# Replacements at an Antibody Interface: A Worked Example on an Alcohol Dehydrogenase

The target is an alcohol dehydrogenase from Actinomycetota; the sequence shown may be only one domain of it.

Target sequence: MRSDQRLCTRNGCREEARVALTFQYANSVIWVDHLSDERRPQVYEFCEIHWNRFAPPTGWTLEDRRRTVVLPFVHRLAG

Starting antibody Fv, each chain numbered sequentially from its own first residue: VH: EVQLVESGGGLVQPGGSLRLSCAASGYTFSDYPIHWVRQAPGKGLEWVGMIRPASGVTRFNPNFKDRFTISADTSKNTAYLQMNSLRAEDTAVYYCATRKYRIFSLSYWGQGTLVTVSS VL: DIQMTQSPSSLSASVGDRVTITCKSSQSVYFEVQNKNLLAWYQQKPGKAPKLLIYWANKLLSGVPSRFSGSGSGTDFTLTISSLQPEDFATYYCQQTSRYPGTFGQGTKVEIK

The two are predicted to dock like this:
Amino acid sequence: MRSDQRLCTRNGCREEARVALTFQYANSVIWVDHLSDERRPQVYEFCEIHWNRFAPPTGWTLEDRRRTVVLPFVHRLAG
Amino acid sequence: EVQLVESGGGLVQPGGSLRLSCAASGYTFSDYPIHWVRQAPGKGLEWVGMIRPASGVTRFNPNFKDRFTISADTSKNTAYLQMNSLRAEDTAVYYCATRKYRIFSLSYWGQGTLVTVSS
Amino acid sequence: DIQMTQSPSSLSASVGDRVTITCKSSQSVYFEVQNKNLLAWYQQKPGKAPKLLIYWANKLLSGVPSRFSGSGSGTDFTLTISSLQPEDFATYYCQQTSRYPGTFGQGTKVEIK
Repeated sequence: MRSDQRLCTRNGCREEARVALTFQYANSVIWVDHLSDERRPQVYEFCEIHWNRFAPPTGWTLEDRRRTVVLPFVHRLAG
Repeated sequence: EVQLVESGGGLVQPGGSLRLSCAASGYTFSDYPIHWVRQAPGKGLEWVGMIRPASGVTRFNPNFKDRFTISADTSKNTAYLQMNSLRAEDTAVYYCATRKYRIFSLSYWGQGTLVTVSS
Repeated sequence: DIQMTQSPSSLSASVGDRVTITCKSSQSVYFEVQNKNLLAWYQQKPGKAPKLLIYWANKLLSGVPSRFSGSGSGTDFTLTISSLQPEDFATYYCQQTSRYPGTFGQGTKVEIK
């Protein structure tokens, strides 16, 4: 429950990572996700400060996937 | 081969409106953003804005946010630039462009279409 | 907006000369997330669309002659033509895409003596 070792990707930053960013080149979109269980190559992990200041480069847009709507019976009916 | 073809340019009075088209072929249209870039006669290049065709999401140079809109019709592989409240300073060649691969720069351009705003 | 300033505004040179064009940005165009300088160079001939030559400051687009090269980082960038050819007379533009809106330099016209 404690944790831990997972610092912001920005150079020299010592803040805890909060947000994962993945560049999807085929659509020029940056996916914004919750942190995964494992840190992955090519995924940037930002602290809140750096996330609040982040802007995509020209030609790219953000798609925030952290607001996934879980309908009460859709995901859990198979279980 | 990738092709982009602009159309719809012409002479228009100040205050008028005009819609430009960008017909795309030779690649999967919905996979890549379409950008609009303009160039006034004898001047440099100015980025106007872009659209992601699959989602309809757009971004604009703030200089144009209130007067221009960008849309796309994926069934026709065509993007559009709607220009309203045109002024003489909007006289320019308008290009559409897109990128390929993992670069952040525009590797494919159309031939351009001229818009002249004059009384 | 990031201002992009090219130098010189124009130049004249002979076939075979080494030509150097500079581009200076008002802020760094280094994009740390990608570890790249998001700076491109375009060539434009009269009546034609711009043609991409260099991306990421120093990467040559496939099919572009090797006499073209790009260098620099942060705010100061250079396009070099190592041995100017008759087909190289054109106007050259740099562009940054690190920040919205992506901005172009004012252009450098290269004329053959």

The structures and binding outcomes described here were all estimated computationally, from predicted complexes and their interfaces, and none has been measured.

## Step 1. Heavy-chain D31N and R59Y, light-chain G102H

This step combined heavy-chain D31N in CDR-H1, heavy-chain R59Y in CDR-H2 and light-chain G102H in CDR-L3. The variant is predicted to bind much more weakly than the starting design, which stayed the reference. In that design, D31 and the target's N27 were joined backbone to backbone, G102 made a backbone hydrogen bond to the target's T58, and R59 only grazed W60 and T61. The model could not place the variant reliably, so no new contacts can be read. One possible reason is that a bulky histidine fits poorly where glycine had lain close to the target, but the replacements were not separated.

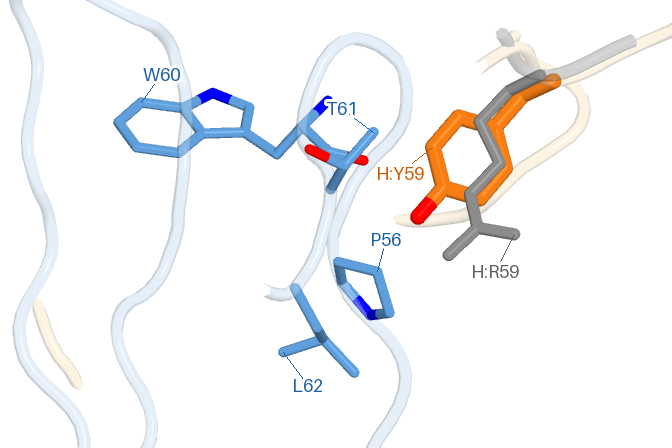
Heavy-chain R59Y laid onto the earlier design's pose, near target residues P56, W60, T61 and L62, with the old side chain in gray, the new one in orange and the target's residues in blue. Each close-up shows one of several predicted models, with close polar atoms joined by dashes; only those that persist from model to model count as bonds in the text.

## Step 2. Light-chain N35E, T97L and S98N

Three light-chain replacements came next: N35E in CDR-L1, and T97L and S98N in CDR-L3. The modelled interaction gets stronger, and all three were carried into the new reference. The contacts explain little of this. L97 kept what T97 had, a backbone-to-backbone hydrogen bond with the target's T58 and packing against it. Position 98 stayed at the edge, near P56 and P57, and position 35 had no steady contact before or after. Elsewhere, heavy-chain H35 came to pack on T58, while heavy-chain R52 lost its salt bridge with the target's E63. Leucine's larger nonpolar surface may have helped at position 97.

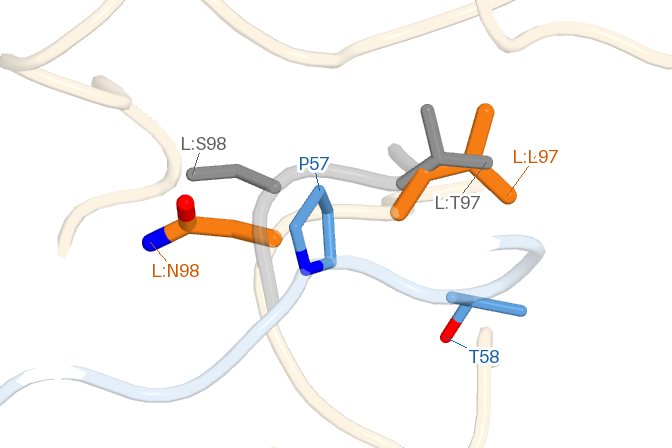
Light-chain T97L and S98N beside target residues P57 and T58.

## Step 3. Heavy-chain D31L, light-chain P101Y and G102Y

Here heavy-chain D31L in CDR-H1 was joined by light-chain P101Y and G102Y, neighbors in CDR-L3. The replacements are together predicted to destabilize the complex severely, and the reference did not change. Before them, D31 packed on the target's A26 and shared a backbone-to-backbone hydrogen bond with N27. P101 lightly touched T58, and G102 bonded to T58 through its backbone. No trustworthy placement emerged for the variant, so the loss cannot be traced to particular contacts. Two large tyrosines in place of small residues may have crowded the loop against T58, though D31L could also have contributed.

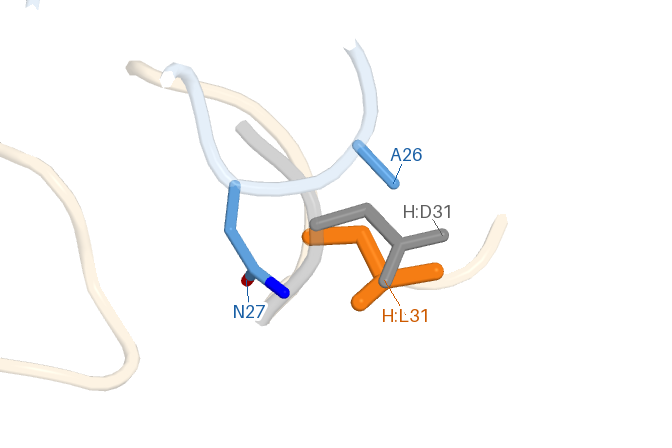
Heavy-chain D31L beside target residues A26 and N27.

## Step 4. Heavy-chain Y101G, light-chain V33I

Heavy-chain Y101G in CDR-H3 was tried with light-chain V33I in CDR-L1. The modelled interface improves, and the pair became part of the reference. V33 had packed on the target's F23, Y44, F46 and F54; I33 kept all of those neighbors and reached L21 as well. Y101 had made no steady contact, and G101 merely brushed Y25. Nearby, heavy-chain R99 began packing on the target's W60. Isoleucine's slightly larger nonpolar side chain plausibly suits this greasy, aromatic patch, but the share owed to Y101G is unknown.

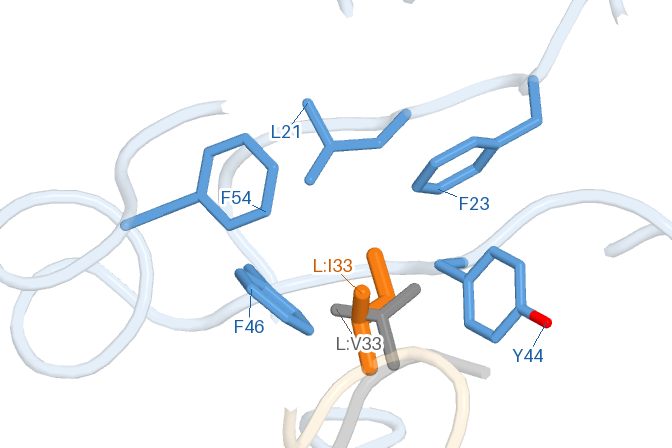
Light-chain V33I among target residues L21, F23, Y44, F46 and F54.

## Step 5. Heavy-chain P33V, light-chain Q34F

The next pair was heavy-chain P33V in CDR-H1 and light-chain Q34F in CDR-L1. With them the antibody is predicted to bind more tightly, and both were kept in the reference. V33 packed on the target's S28 just as P33 had. At light-chain position 34 the chemistry changed: Q34 had hydrogen-bonded to Y25, whereas F34 packed on F23 and Y44. Light-chain E32 and E35 also gained salt bridges, with the target's R53 and R10 respectively, while heavy-chain R52 lost its hydrogen bond to the backbone of N27 and its packing on T61. An aromatic side chain facing aromatic neighbors is a likely part of the gain.

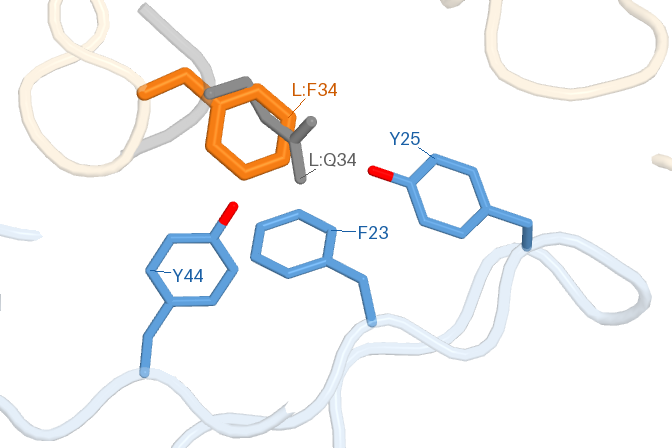
Light-chain Q34F beside target residues F23, Y25 and Y44.

## Step 6. Light-chain E32D and Y100F

Two light-chain replacements were paired, E32D in CDR-L1 and Y100F in CDR-L3. The modelled interaction gets much weaker, so neither was adopted. D32 still packed on the target's R10, but its salt bridge moved from R53 to R10, and light-chain E35 lost its own salt bridge with R10. Y100 had packed on P56, P57 and T58 while its side chain hydrogen-bonded to the backbone of G59 and W60. F100 only skimmed T58. Phenylalanine lacks tyrosine's hydroxyl group and cannot make those hydrogen bonds, which probably contributed to the loss.

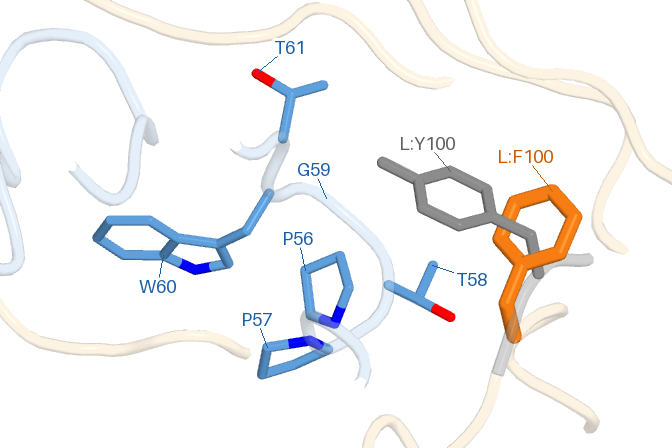
Light-chain Y100F near target residues P56, P57, T58, G59, W60 and T61.

## Step 7. Heavy-chain H35S and M50Q, light-chain P101L

This combination held heavy-chain H35S in CDR-H1, heavy-chain M50Q in CDR-H2 and light-chain P101L in CDR-L3. The modelled interface deteriorates badly, and the reference stood. The antibody also shifted on the target. M50 had packed on G59, while Q50 instead hydrogen-bonded to that residue's backbone. H35 had lightly touched T58 and G59, but the smaller S35 had no steady contact; L101 grazed T58 as P101 had. Heavy-chain D31 lost its contacts with A26 and N27. Because the whole pose moved, the contacts do not show which replacement did the damage.

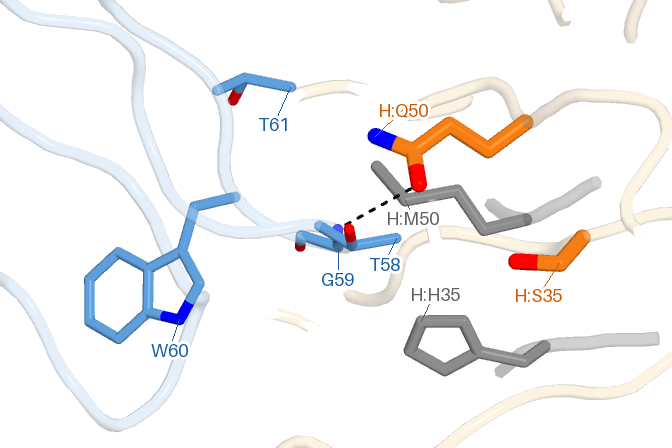
Heavy-chain H35S and M50Q near target residues T58, G59, W60 and T61.

## Step 8. Light-chain I33V, E35N and Y100F

Light-chain I33V and E35N, both in CDR-L1, were combined with Y100F in CDR-L3. This version is predicted to bind more weakly, and the reference was retained. V33 packed on the same target residues as I33: F23, Y44, F46 and F54. E35 had formed a salt bridge with R10 and a hydrogen bond to the backbone of N11; N35 kept a hydrogen bond with N11 only. F100 again lost the packing on P56 and P57 and the hydrogen bonds to G59 and W60. Uncharged asparagine cannot form a salt bridge with arginine, so E35N and Y100F are both plausible contributors.

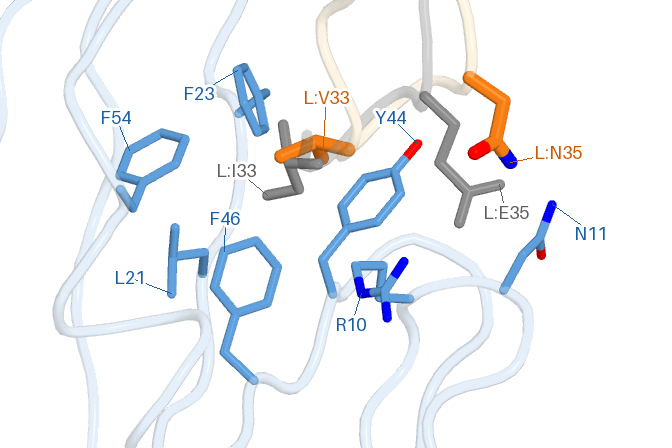
Light-chain I33V and E35N near target residues R10, N11, L21, F23, Y44, F46 and F54.

## Step 9. Heavy-chain D31G, light-chain I33R

Heavy-chain D31G in CDR-H1 was tested with light-chain I33R in CDR-L1. The pair is predicted to destabilize the complex, and the reference was left as it was. G31 only brushed the target's A26 and N27, without D31's packing or backbone hydrogen bond. R33 still packed on F23 and Y44 and hydrogen-bonded to the backbone of Q42, but it lost I33's packing on F46 and F54. Light-chain E32 also lost its salt bridge with R53. A charged side chain is probably a poor match for this largely nonpolar patch, though D31G may share the blame.

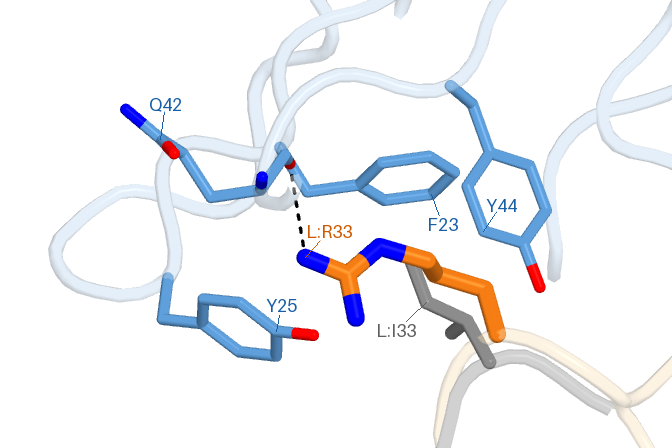
Light-chain I33R, with the old binder laid onto the new pose, near target residues F23, Y25, Q42 and Y44.

## Step 10. Light-chain R99F and G102D

Both replacements here lay in CDR-L3 of the light chain: R99F and G102D. The variant is predicted to bind far more weakly than the reference, which remained in place. R99 and G102 had each made a backbone hydrogen bond to the target's T58. With F99 and D102 the model gave no dependable arrangement of the complex, so the fate of those bonds is unknown. Either replacement might have disturbed the loop, since both alter side-chain size and charge, and the contacts cannot decide between them.

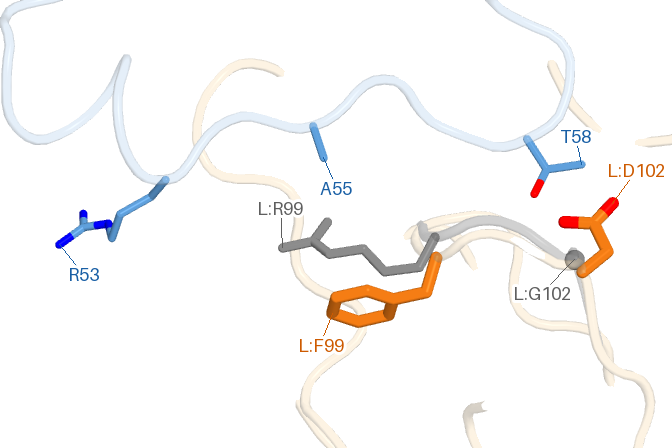
Light-chain R99F and G102D laid onto the earlier design's pose, near target residues R53, A55 and T58.

## Step 11. Heavy-chain F104G, light-chain F31P

Heavy-chain F104G in CDR-H3 was combined with light-chain F31P in CDR-L1. The modelled interaction gets far weaker, and the reference kept its phenylalanines. F104 had packed on the target's F23, Y25, P57 and W60, and light-chain F31 on F23, F54 and P57. Neither G104 nor P31 had any steady contact. Heavy-chain R52 gained hydrogen bonds to the backbone of N27 and S28, but D31 lost its contacts with A26 and N27. Removing aromatic surface from a nonpolar, aromatic region is the likely cause, without showing which position mattered more.

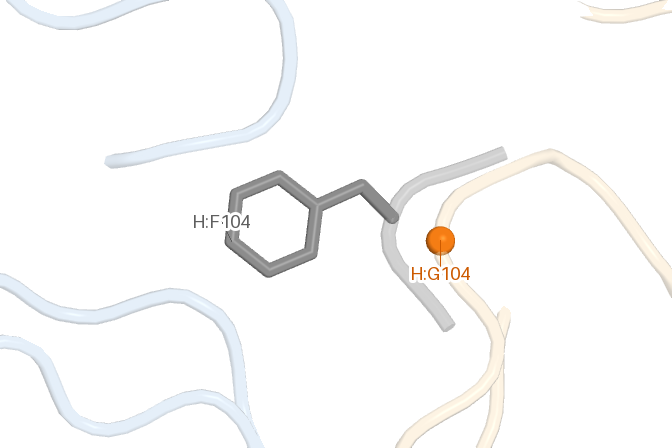
Heavy-chain F104G, with the old binder laid onto the new pose and no target residue close enough to be drawn.

## Step 12. Heavy-chain R52Q, light-chain F31W

Heavy-chain R52Q in CDR-H2 accompanied light-chain F31W in CDR-L1. The modelled interface deteriorates, so R52 and F31 stayed in the reference. R52 had packed on the target's N27 and V29 and hydrogen-bonded to T61. Q52 packed on N27 and hydrogen-bonded to its side chain and backbone, but no longer reached V29 or T61. W31 kept F23 and P57 and lost F54. Light-chain E32 and E35 lost their salt bridges with R53 and R10. Glutamine is shorter than arginine and uncharged, which may explain its reduced reach, but the effect of F31W was not isolated.

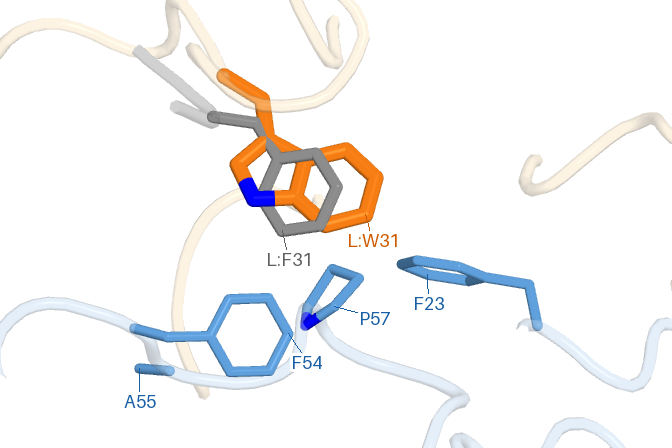
Light-chain F31W near target residues F23, F54, A55 and P57.

## Step 13. Light-chain Y30L, E32D and I33A

Three replacements in CDR-L1 of the light chain were made together: Y30L, E32D and I33A. The new version is predicted to bind more tightly, and all three entered the reference. L30, like Y30, barely met the target's R10. D32 exchanged the salt bridge with R53 for one with R10, and packed on R10 and F46. A33 kept F23 and Y44 but gave up F46 and F54. Heavy-chain V57 also lost its packing on T61. The contacts do not clearly account for the improvement; perhaps the smaller side chains relieved crowding.

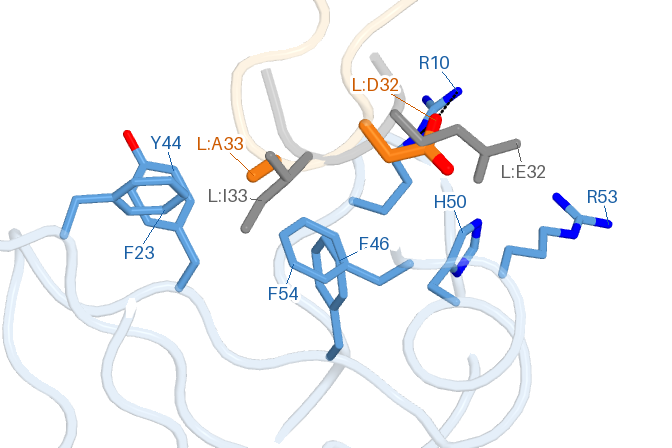
Light-chain E32D and I33A near target residues R10, F23, Y44, F46, H50, R53 and F54.

## Step 14. Heavy-chain F104Y, light-chain F31L and A33Q

This step joined heavy-chain F104Y in CDR-H3 to light-chain F31L and A33Q in CDR-L1. The combination is predicted to destabilize the complex strongly, and the reference was not altered. Y104 kept its packing on the target's Y25 and W60 but lost F23 and P57. L31 held only P57, losing F23 and F54. Q33 packed on F23, Y44 and F46 and made a backbone hydrogen bond to Y44. Heavy-chain D31 lost its contacts with A26 and N27. Reduced aromatic packing at positions 104 and 31 is a reasonable explanation, though the polar Q33 may also have hurt.

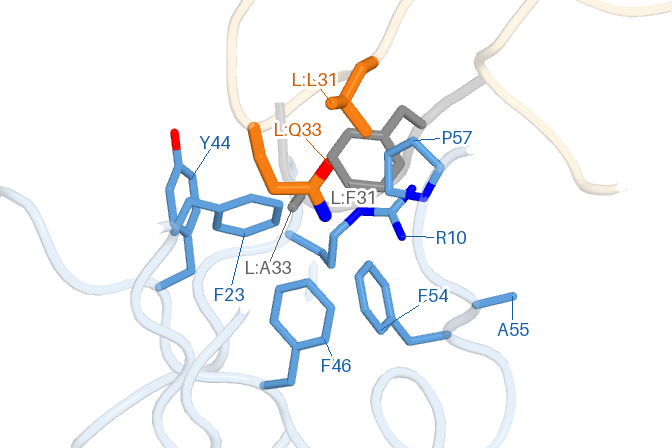
Light-chain F31L and A33Q near target residues R10, F23, Y44, F46, F54, A55 and P57.

## Step 15. Heavy-chain R99I and R102V

Two arginines in CDR-H3 of the heavy chain were replaced, through R99I and R102V. The variant is predicted to bind more weakly, and the arginines remained in the reference. R99 had hydrogen-bonded to the backbone of the target's Y25 and to S28; I99 had no steady contact. V102 still packed on Y25, as R102 had. Heavy-chain F104 lost its packing on F23. Isoleucine's side chain cannot hydrogen-bond, so the loss at position 99 is the likelier cause, although the pair was never split.

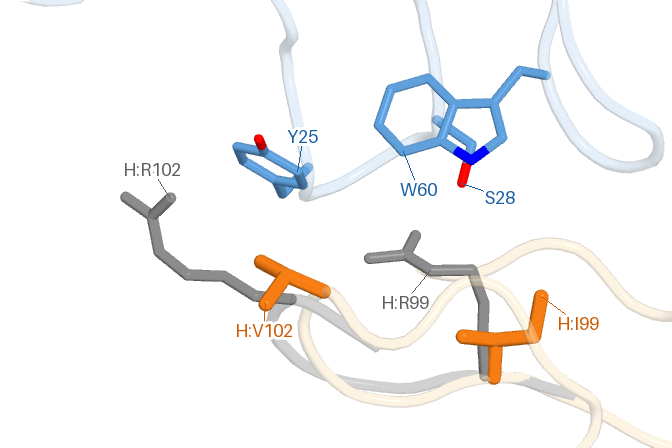
Heavy-chain R99I and R102V near target residues Y25, S28 and W60.

## Step 16. Heavy-chain M50I, light-chain D32N and Y100R

The last combination was heavy-chain M50I in CDR-H2, light-chain D32N in CDR-L1 and light-chain Y100R in CDR-L3. The modelled interaction gets much weaker, and none of the three was kept. I50 still packed on the target's G59. N32 packed on R10 but lost the salt bridge, as expected for an uncharged side chain. R100 kept a hydrogen bond to the backbone of W60, losing the one to G59 and the packing on P56, P57 and T58. The losses at light-chain positions 32 and 100 both fit the result, but their shares are unknown.

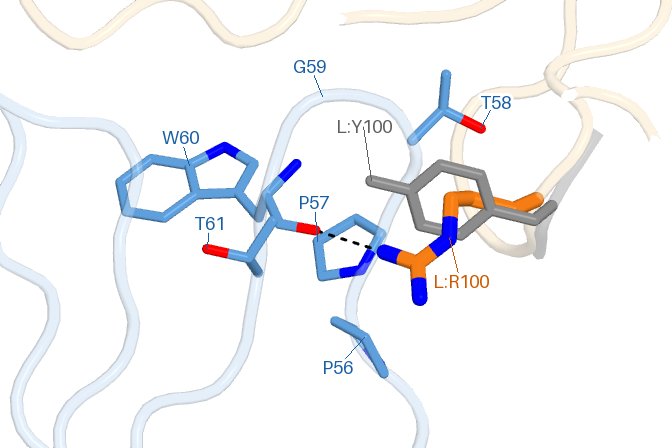
Light-chain Y100R near target residues P56, P57, T58, G59, W60 and T61.

## The final design

The reference set in step 13 was the best design overall, and it is predicted to bind far more tightly than the starting antibody.

Final antibody Fv: VH: EVQLVESGGGLVQPGGSLRLSCAASGYTFSDYVIHWVRQAPGKGLEWVGMIRPASGVTRFNPNFKDRFTISADTSKNTAYLQMNSLRAEDTAVYYCATRKGRIFSLSYWGQGTLVTVSS VL: DIQMTQSPSSLSASVGDRVTITCKSSQSVLFDAFEKNLLAWYQQKPGKAPKLLIYWANKLLSGVPSRFSGSGSGTDFTLTISSLQPEDFATYYCQQLNRYPGTFGQGTKVEIK

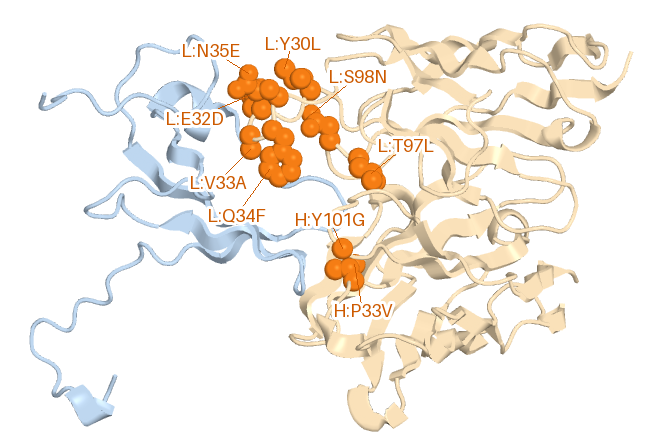
The whole final complex, with the target in pale blue, the binder in pale orange and the side chains that differ from the start shown as orange spheres.

## What this target wants from a binder

The predictions favor aromatic side chains against the target's nonpolar patch around F23, Y44, F54 and P57. Heavy-chain F104 and light-chain F31 supply them, and every combination that replaced either one fared worse. Light-chain F34 arrived in a favorable pair. Light-chain position 33 seems to want a nonpolar side chain: isoleucine and alanine each appeared in improved combinations, arginine and glutamine in weaker ones. The best size there is unsettled.

Near the target's R10, acidic residues at light-chain positions 32 and 35 look well suited. Along the loop from P56 to W60, light-chain Y100 offers both packing and hydrogen bonds, and combinations carrying phenylalanine or arginine there were weaker. Light-chain G102 is best left as glycine, since every combination that changed it was predicted to be much weaker.

On the heavy chain, the predictions favor keeping D31 beside A26 and N27, R52 near V29, M50 against G59, and R99 for its hydrogen bonds to Y25 and S28. Things to avoid are charge in the nonpolar patch, loss of aromatic surface and bulk at light-chain G102. Most of these lessons rest on replacements made together, so they are leads to test one at a time.